# Side-chain replacements in an antibody Fv against UPF0102 protein DK841_04195

The target is the bacterial UPF0102 protein DK841_04195.

Target sequence: MNNREFGNKGEDLACEYLLKNGYEIVARNVHFSKLCEIDIIAKQKGKYIFIEVKTRKTNAFGTPMEAITAKKYQNIKTGVLSYVTEHKIKNFQIDAIGITIQPKLTIEHLRNI

Starting Fv, with VH and VL each numbered sequentially: VH: QVQLQESGPGLVKPSETLSLTCTVSGFDVRGHFWHWVRQAPGKGLEWLGVIQNDVFVKYNTPFTSRLTISVDTSKNQFSLKLSSVTAADTAVYYCARLNNLDPDHWGQGTLVTVSS VL: EIVLTQSPDFQSVTPKEKVTITCRASQSVGSNLHWYQQKPDQSPKLLIKHATDLMSGIPSRFSGSGSGTDFTLTINSLEAEDAATYYCQQDFAYPYTFGQGTKLEIK

A model of the two together, with the target as the first chain:
């Protein structure tokens, strides 16, 4: 069992959460460059939401947001800005969703990071 | 309340394509993951695949060359096509909403017999 | 593919007795293991989600335990209506898989 298997389950769970909360899933695993991929692009009430998903087995290693380095966030932000310019998207934001599987499934949604 | 209902021919000839539709009531078909599961007579449950709108689809490994799952948003339905069927594909077919966050919803199942 | 192996395949039991069914996964599924009950000519019914979470409307005599690779479904005081086939199912990784089933009958 590895991080990729946990990551795949986490993305499915994040999509279920988003759908339950009235989001439309626009795309998954979108590559902006060799250095940047966004896990989920969603839409709610005309606003595009670019979502990075972090999945952990337990909370023993801190919060999901602590797994996003400043370098990775910069790459995501750059990629998102390029994407919105190309697709003429004016209303958007970047979110993070943290998934912790044990001891109990928890979902943390951090809006507009 | 969400309700799922399978429909389609109960008899399919060998080598032809098995085609089933699941009609979703009480919920927008675009808003969830939708599954197909089957059960051969006297046997256990077998997961076939999942679809979410036109964004995500996965098939069980033995079926990747024969199985197509699709969504028709205008009719609020999702469907299954299984090509080149044999007697081994005789089963009760269930459509389902299998959910980690909410309770399951299952159709009542429809028997499809593959016979000459 | 994650194989789920249930034990026993079949058990004939007296009402009011405790019943234990096990499910072993070929690799860890964390807590992404669920238990279903199926009666003849009916759709599967979810009893327990995430190894331990009893679904609304399911009698409290049902309980689940375990994580990783070893899971247990327990019926603490069997009722006649509990005669059915029980399946474990994992949704940790695609493809989703079910155990082969455990059939319970009443003596």
């Amino acid at each position: 069992m590895n991080n990729r298997e946990f990551g795949n389950k986490g993305e499915d769970l994040a999509c279920e959460y988003l759908l339950k909360n009235g989001y439309e899933i626009v795309a998954r695993n979108v590559h902006f460059s060799k250095l940047c991929e966004i896990d989920i692009i969603a839409k709610q009430k005309g606003k595009y939401i670019f979502i990075e998903v972090k999945t952990r087995k337990t909370n023993a290693f801190g919060t999901p947001m602590e797994a996003i380095t400043a370098k990775k966030y910069q790459n995501i932000k750059t990629g998102v800005l390029s994407y919105v310019t190309e697709h003429k998207i004016k209303n958007f934001q970047i979110d993070a969703i943290g998934i912790t599987i044990q001891p109990k499934l928890t979902i943390e949604h951090l809006r507009n990071i | 309340q969400v309700q799922l209902q399978e429909s389609g021919p109960g008899l399919v000839k060998p080598s032809e394509t098995l085609s089933l539709t699941c009609t979703v009531s009480g919920f927008d078909v675009r808003g969830h993951f939708w599954h197909w599961v089957r059960q051969a007579p006297g046997k256990g449950l077998e997961w076939l695949g999942v679809i979410q709108n036109d964004v995500f689809v996965k098939y069980n490994t033995p079926f990747t060359s024969r199985l197509t799952i699709s969504v028709d948003t205008s009719k609020n339905q999702f469907s299954l096509k299984l090509s080149s069927v044999t007697a081994a594909d005789t089963a009760v077919y269930y459509c389902a909403r299998l959910n980690n966050l909410d309770p399951d919803h299952w159709g009542q199942g429809t028997l499809v017999t593959v016979s000459s | 593919e994650i194989v789920l192996t249930q034990s026993p395949d079949f058990q004939s039991v007296t009402p009011k007795e405790k019943v234990t069914i096990t499910c072993r996964a070929s690799q860890s599924v964390g807590s992404n293991l669920h238990w279903y009950q199926q009666k003849p000519d009916q759709s599967p019914k979810l009893l327990i989600k995430h190894a331990t979470d009893l679904m609304s409307g399911i009698p409290s005599r049902f309980s689940g335990s375990g994580s990783g690779t070893d899971f247990t479904l327990t019926i603490n005081s069997l009722e006649a209506e509990d005669a059915a086939t029980y399946y474990c199912q994992q949704d940790f990784a695609y493809p989703y898989t079910f155990g082969q089933g455990t059939k319970l009958e009443i003596k």

All structures and binding outcomes here come from computation, and none is measured.

## 1. Serine in place of VH Asn99

In two words, the prediction for serine in place of VH Asn99 is much better. In CDR-H3, asparagine only grazes target Glu16, whereas serine hydrogen-bonds to it. VH Leu101 also gains a backbone hydrogen bond to target Lys20, suggesting that the shorter side chain lets the loop settle against the helix. This mutant becomes the template for the next replacements.

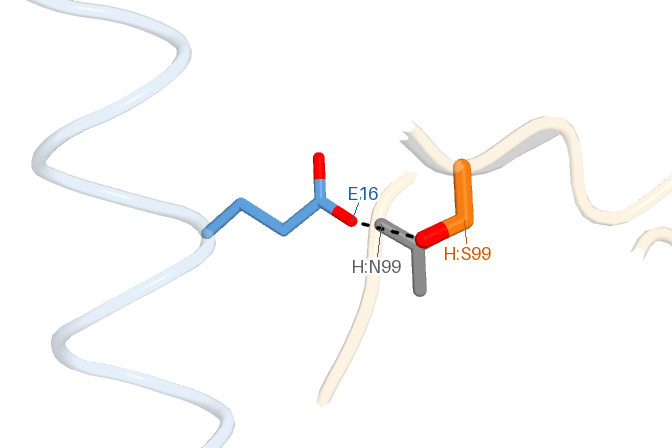
Serine in place of VH Asn99 beside target Glu16, with the old side chain gray, the new one orange and the target blue. These views use one predicted model apiece and draw its polar contacts as dashes; only those that persist from model to model count as bonds in the text.

## 2. Isoleucine in place of VH Phe33, asparagine in place of VH Phe56

Were the binder to take isoleucine at VH 33 and asparagine at VH 56, the expected result would be a large loss of binding. In the template, VH Phe33 rests on target Cys15, Glu16 and Leu19, and VH Phe56 on target Arg28. The mutant cannot be placed reliably. Losing two aromatic faces is a plausible cause, but their shares cannot be separated.

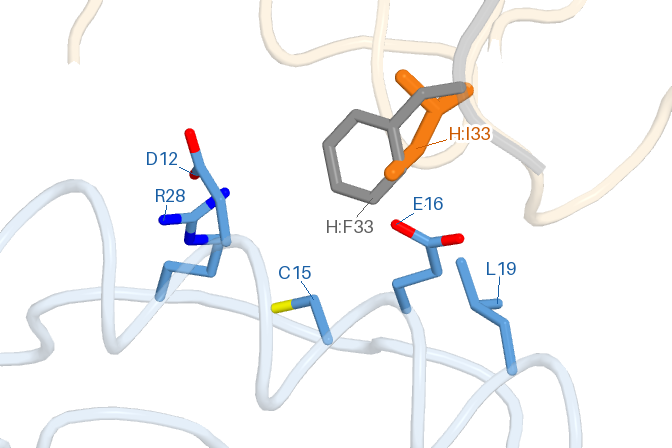
Isoleucine in place of VH Phe33, overlaid on the template's pose near target Asp12, Cys15, Glu16, Leu19 and Arg28.

## 3. Serine in place of VH Phe56

Serine in place of VH Phe56 is likely a major setback. The CDR-H2 ring lies against target Arg28, an arrangement suited to cation–π attraction, while serine hardly reaches it. VH Gln52 gains a hydrogen bond to that arginine but leaves target Leu19 and Ile25, and VH Phe33 also leaves Leu19. The ring appears to support its neighbors' packing.

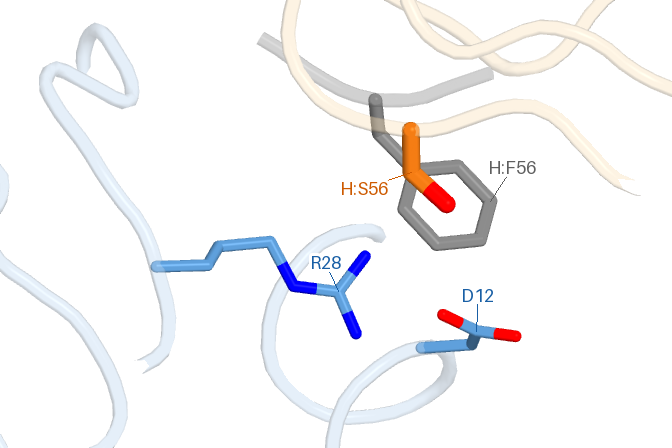
Serine in place of VH Phe56, with target Asp12 and Arg28.

## 4. Glutamate in place of VL Asp91

Replacement: glutamate in place of VL Asp91; predicted standing: far below the template. This CDR-L3 aspartate holds target Lys9 through a salt bridge and a backbone hydrogen bond. Glutamate keeps the charge, yet no dependable complex emerges, so the extra methylene probably spoils a tight geometry.

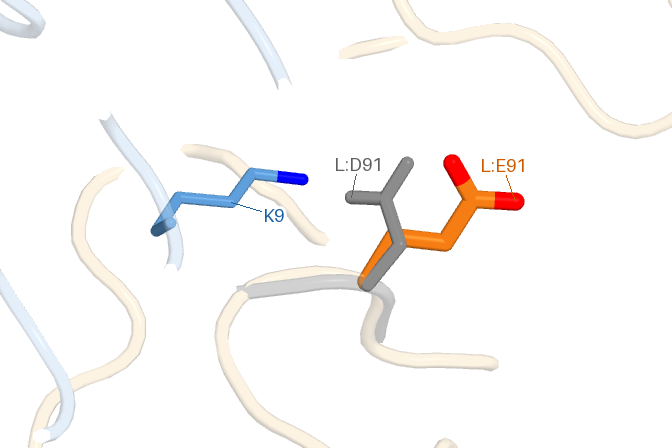
Glutamate in place of VL Asp91, with target Lys9.

## 5. Tyrosine in place of VH His32

With tyrosine in place of VH His32, the modelled interface becomes much weaker. The CDR-H1 histidine sits against target Glu16, and the mutant's position on the target is uncertain. The longer ring may not fit here.

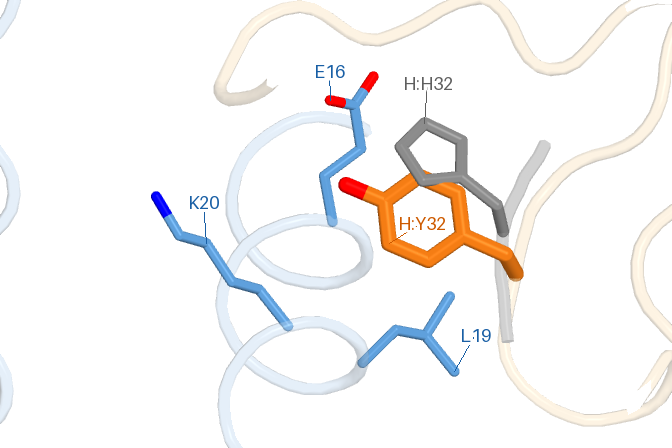
Tyrosine in place of VH His32, with target Glu16, Leu19 and Lys20.

## 6. Histidine in place of VH Phe33, serine in place of VL Asn32

In a word, the prediction for histidine at VH 33 with serine at VL 32 is neutral. Histidine trades phenylalanine's packing for light contact with target Asp12, Cys15, Glu16 and Arg28. Serine brushes target Lys9, as asparagine does, but no longer Ile101. The contacts do not explain why the looser packing costs so little. The template stays.

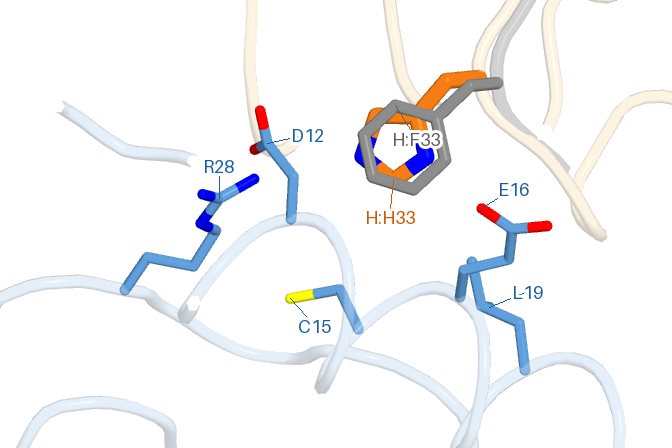
Histidine in place of VH Phe33, with target Asp12, Cys15, Glu16, Leu19 and Arg28.

## 7. Glutamate in place of VL Gly30, glutamine in place of VL Phe92

Were the binder to adopt glutamate at VL 30 and glutamine at VL 92, predicted binding would improve. Glycine only skims target Gln102, while glutamate also reaches lightly to Phe6, Lys57 and Ile101. Glutamine keeps phenylalanine's contact with target Phe6 but gives up Met1. An acid near target Lys57 may help, though neither replacement is tested alone. Both enter the template.

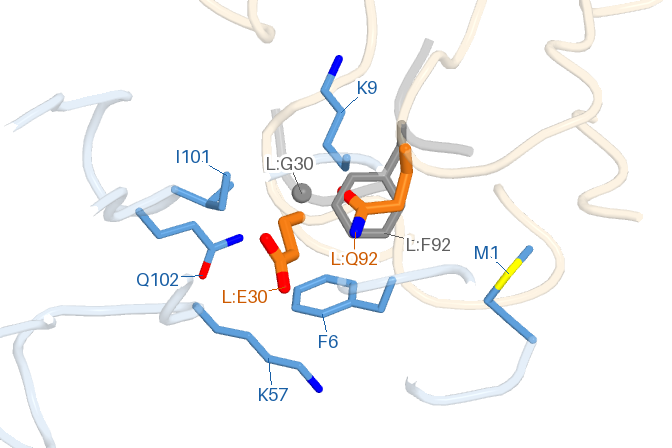
Glutamine in place of VL Phe92 and glutamate in place of VL Gly30, with target Met1, Phe6, Lys9, Lys57, Ile101 and Gln102.

## 8. Phenylalanine in place of VL Asn32

Phenylalanine in place of VL Asn32 is likely an improvement. Asparagine scarcely meets target Lys9, whereas the ring nestles against Lys9, Leu13 and Ile101, presumably burying nonpolar surface between helix and loop. Elsewhere in CDR-L1, VL Gln27 gains a hydrogen bond to target Glu5, and VL Glu30 gains packing with target Met1 and a salt bridge to Lys57. This mutant is the new template.

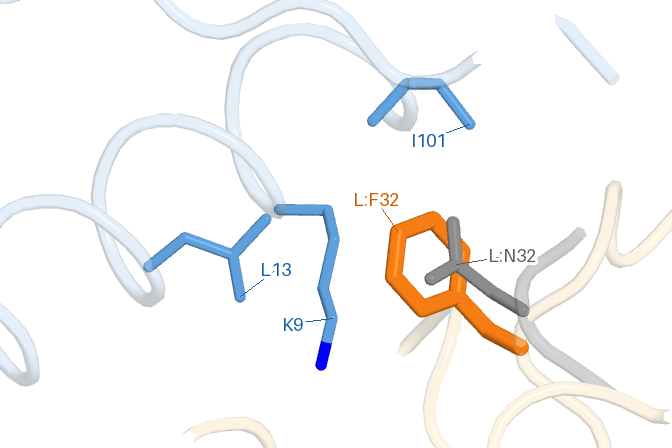
Phenylalanine in place of VL Asn32, with target Lys9, Leu13 and Ile101.

## 9. Lysine in place of VL Tyr94

Replacement: lysine in place of VL Tyr94; predicted standing: level with the template. The CDR-L3 tyrosine lies against target Asp12 and hydrogen-bonds to it. Lysine forms a salt bridge instead, apparently a fair exchange. The template keeps tyrosine.

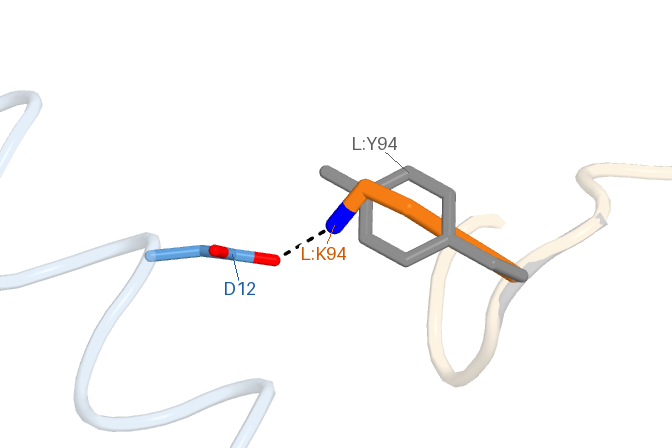
Lysine in place of VL Tyr94, with target Asp12.

## 10. Valine in place of VL Tyr94

With valine in place of VL Tyr94, the interface is expected to weaken sharply, and no trustworthy binding mode emerges. Unlike tyrosine or lysine, valine is short and has no side-chain donor for target Asp12. The position seems to need both reach and a polar tip.

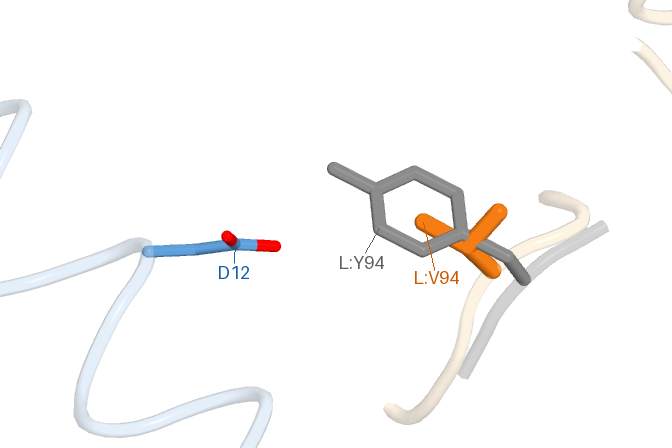
Valine in place of VL Tyr94, overlaid on the template's pose near target Asp12.

## 11. Glutamine in place of VL Glu30

The one-word forecast for glutamine in place of VL Glu30 is neutral. The amide keeps contact with target Met1, loses the salt bridge to Lys57 and leans on Phe6 and Ile101 instead. The charge therefore looks dispensable, perhaps because packing compensates. Glutamate stays.

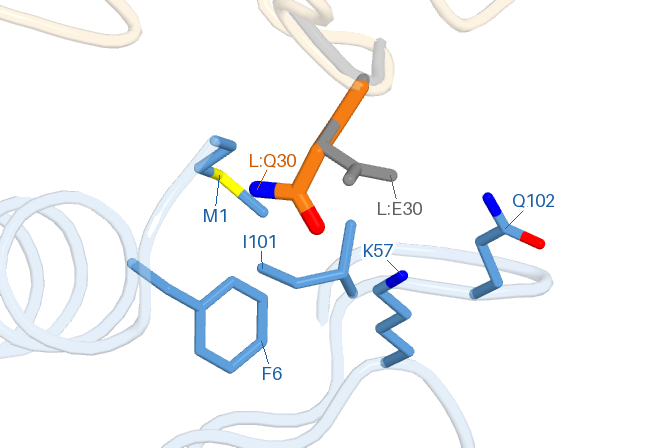
Glutamine in place of VL Glu30, with target Met1, Phe6, Lys57, Ile101 and Gln102.

## 12. Asparagine in place of VL Ser28

Were the binder to carry asparagine in place of VL Ser28, computed binding would hardly change. Both side chains graze target Met1, and asparagine also brushes Lys57. VL Gln27 loses its hydrogen bond to target Glu5 at no evident cost. The replacement is not kept.

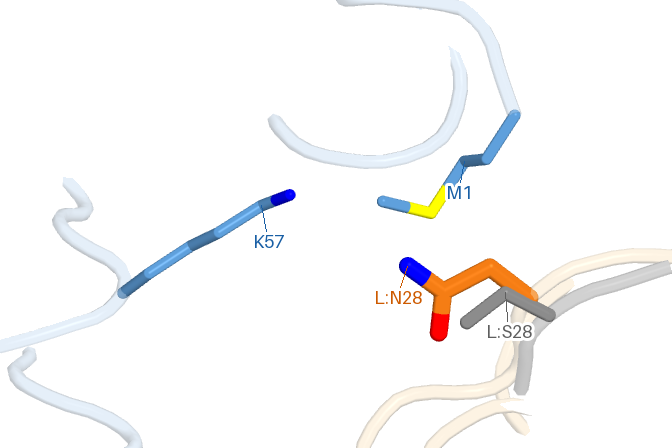
Asparagine in place of VL Ser28, with target Met1 and Lys57.

## 13. Histidine in place of VH Gln52, aspartate in place of VH Asn100

Histidine at VH 52 with aspartate at VH 100 is likely a severe setback. Histidine retains target Leu19 but drops Ile25. Aspartate turns a hydrogen bond to target Lys9 into a salt bridge, yet puts negative charge beside target Glu16. VL Gln27 and VL Glu30 also lose target Glu5 and Met1, respectively. Repulsion, lost packing or both could be responsible.

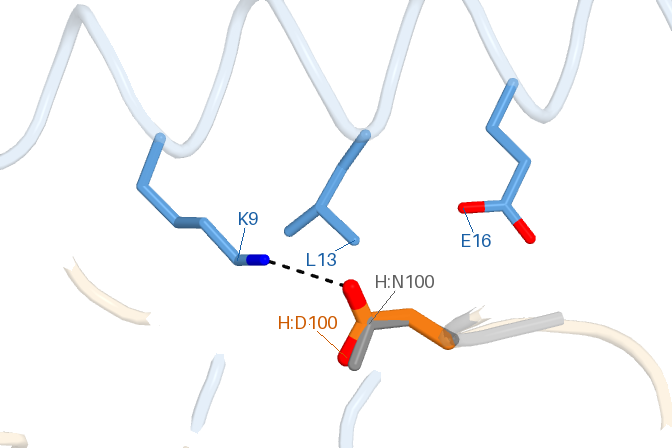
Aspartate in place of VH Asn100, with target Lys9, Leu13 and Glu16.

## 14. Glutamate in place of VL Met55

Replacement: glutamate in place of VL Met55; predicted standing: even with the template. Neither residue makes lasting contact with the target from this CDR-L2 position, which probably explains the indifference. Methionine stays.

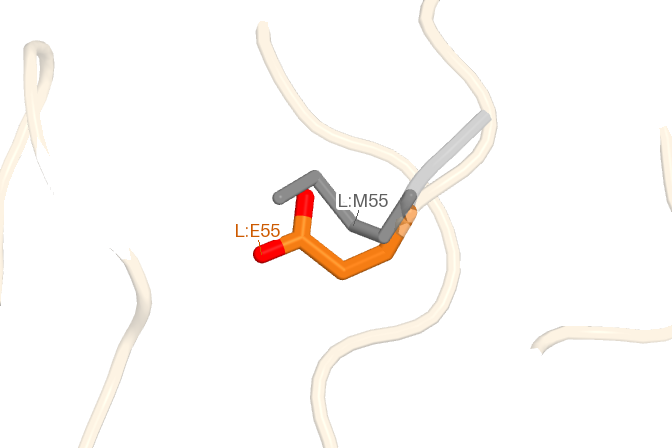
Glutamate in place of VL Met55, with no target residue near enough to draw.

## 15. Isoleucine in place of VL Ser31

With isoleucine in place of VL Ser31, the modelled interface is neither stronger nor weaker. Serine just reaches target Ile101, while isoleucine presses against Ile101 and Gln102. However, VH Asn100 loses its hydrogen bond to target Lys9, and VL Glu30 leaves target Met1. Gains and losses may cancel, and the template is unchanged.

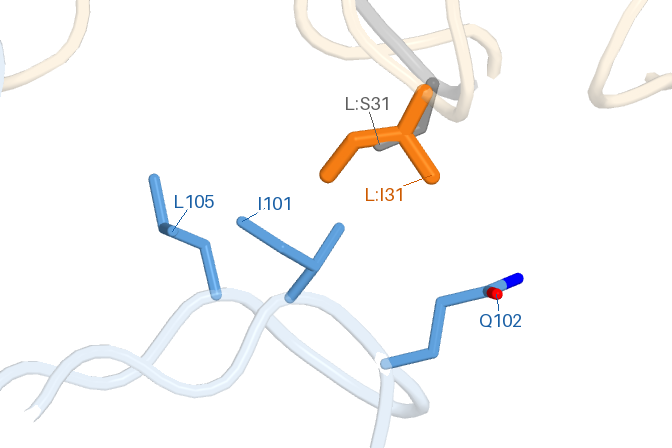
Isoleucine in place of VL Ser31, with target Ile101, Gln102 and Leu105.

## 16. Asparagine in place of VL Gln27

Summed up in a word, asparagine in place of VL Gln27 is predicted to be neutral. The shorter amide gives up the hydrogen bond to target Glu5 and only skims Met1, while VL Glu30 gains packing with target Phe6. That bond again looks optional. The template keeps glutamine.

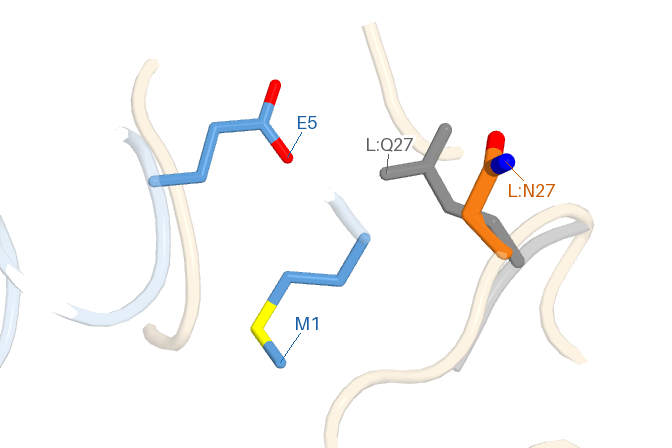
Asparagine in place of VL Gln27, with target Met1 and Glu5.

## 17. Phenylalanine in place of VH Gln52

Were the binder to take phenylalanine in place of VH Gln52, predicted binding would fall steeply. Glutamine fits against target Leu19 and Ile25, but the mutant finds no convincing placement. Although those partners are hydrophobic, a rigid ring may fit poorly, which would also agree with the histidine in mutant 13.

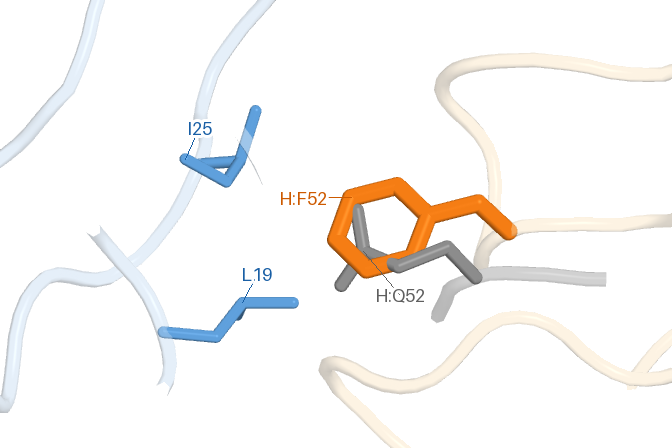
Phenylalanine in place of VH Gln52, with target Leu19 and Ile25.

## 18. Tyrosine in place of VH Asn100, aspartate in place of VL Gln92

Tyrosine at VH 100 with aspartate at VL 92 is likely a setback. Tyrosine covers target Lys9, Asp12 and Leu13 but lacks asparagine's hydrogen bond to Lys9. Aspartate leaves target Met1 for a salt bridge and backbone hydrogen bond with that lysine. Meanwhile, VH Leu101 loses its bond to target Lys20, VL Gln27 its bond to Glu5, and VL Glu30 its packing with Met1. These losses may outweigh the gains, but neither replacement can be singled out.

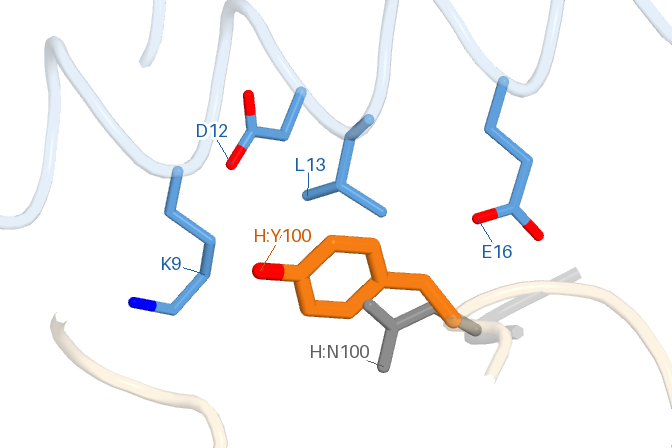
Tyrosine in place of VH Asn100, with target Lys9, Asp12, Leu13 and Glu16.

## The final template and what the target wants

The best design is mutant 8, carrying VH Ser99 with VL Glu30, Phe32 and Gln92. It is predicted to bind far better than the start, with a confidently modelled interface.

Final sequence: VH: QVQLQESGPGLVKPSETLSLTCTVSGFDVRGHFWHWVRQAPGKGLEWLGVIQNDVFVKYNTPFTSRLTISVDTSKNQFSLKLSSVTAADTAVYYCARLSNLDPDHWGQGTLVTVSS VL: EIVLTQSPDFQSVTPKEKVTITCRASQSVESFLHWYQQKPDQSPKLLIKHATDLMSGIPSRFSGSGSGTDFTLTINSLEAEDAATYYCQQDQAYPYTFGQGTKLEIK

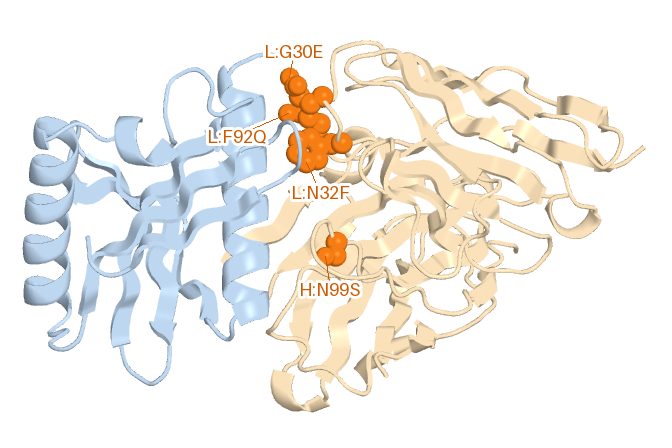
The final complex, with the target pale blue, the binder pale orange and side chains that differ from the start as orange spheres.

The predictions favor well-sized polar partners along the target helix from Lys9 to Lys20. These are aspartate at VL 91 for Lys9, a long donor such as tyrosine or lysine at VL 94 for Asp12, and a small hydroxyl at VH 99 for Glu16. VH Asn100, Leu101 and Asp102 line the same helix, the last pairing with target Lys20.

On either side, they favor aromatic rings: VL Phe32 against target Lys9, Leu13 and Ile101, and VH Phe56 against target Arg28. VH Phe33 and Gln52 cover target Leu19, although histidine at VH 33 is tolerated in one paired mutant. VL 27, 28, 30, 31 and 55 appear more permissive.

They disfavor lengthening VL Asp91, shrinking VH Phe56, putting valine at VL 94, or adding larger rings at VH 32 and VH 52. Aspartate and tyrosine at VH 100 are also suspect, though each appears only alongside another replacement.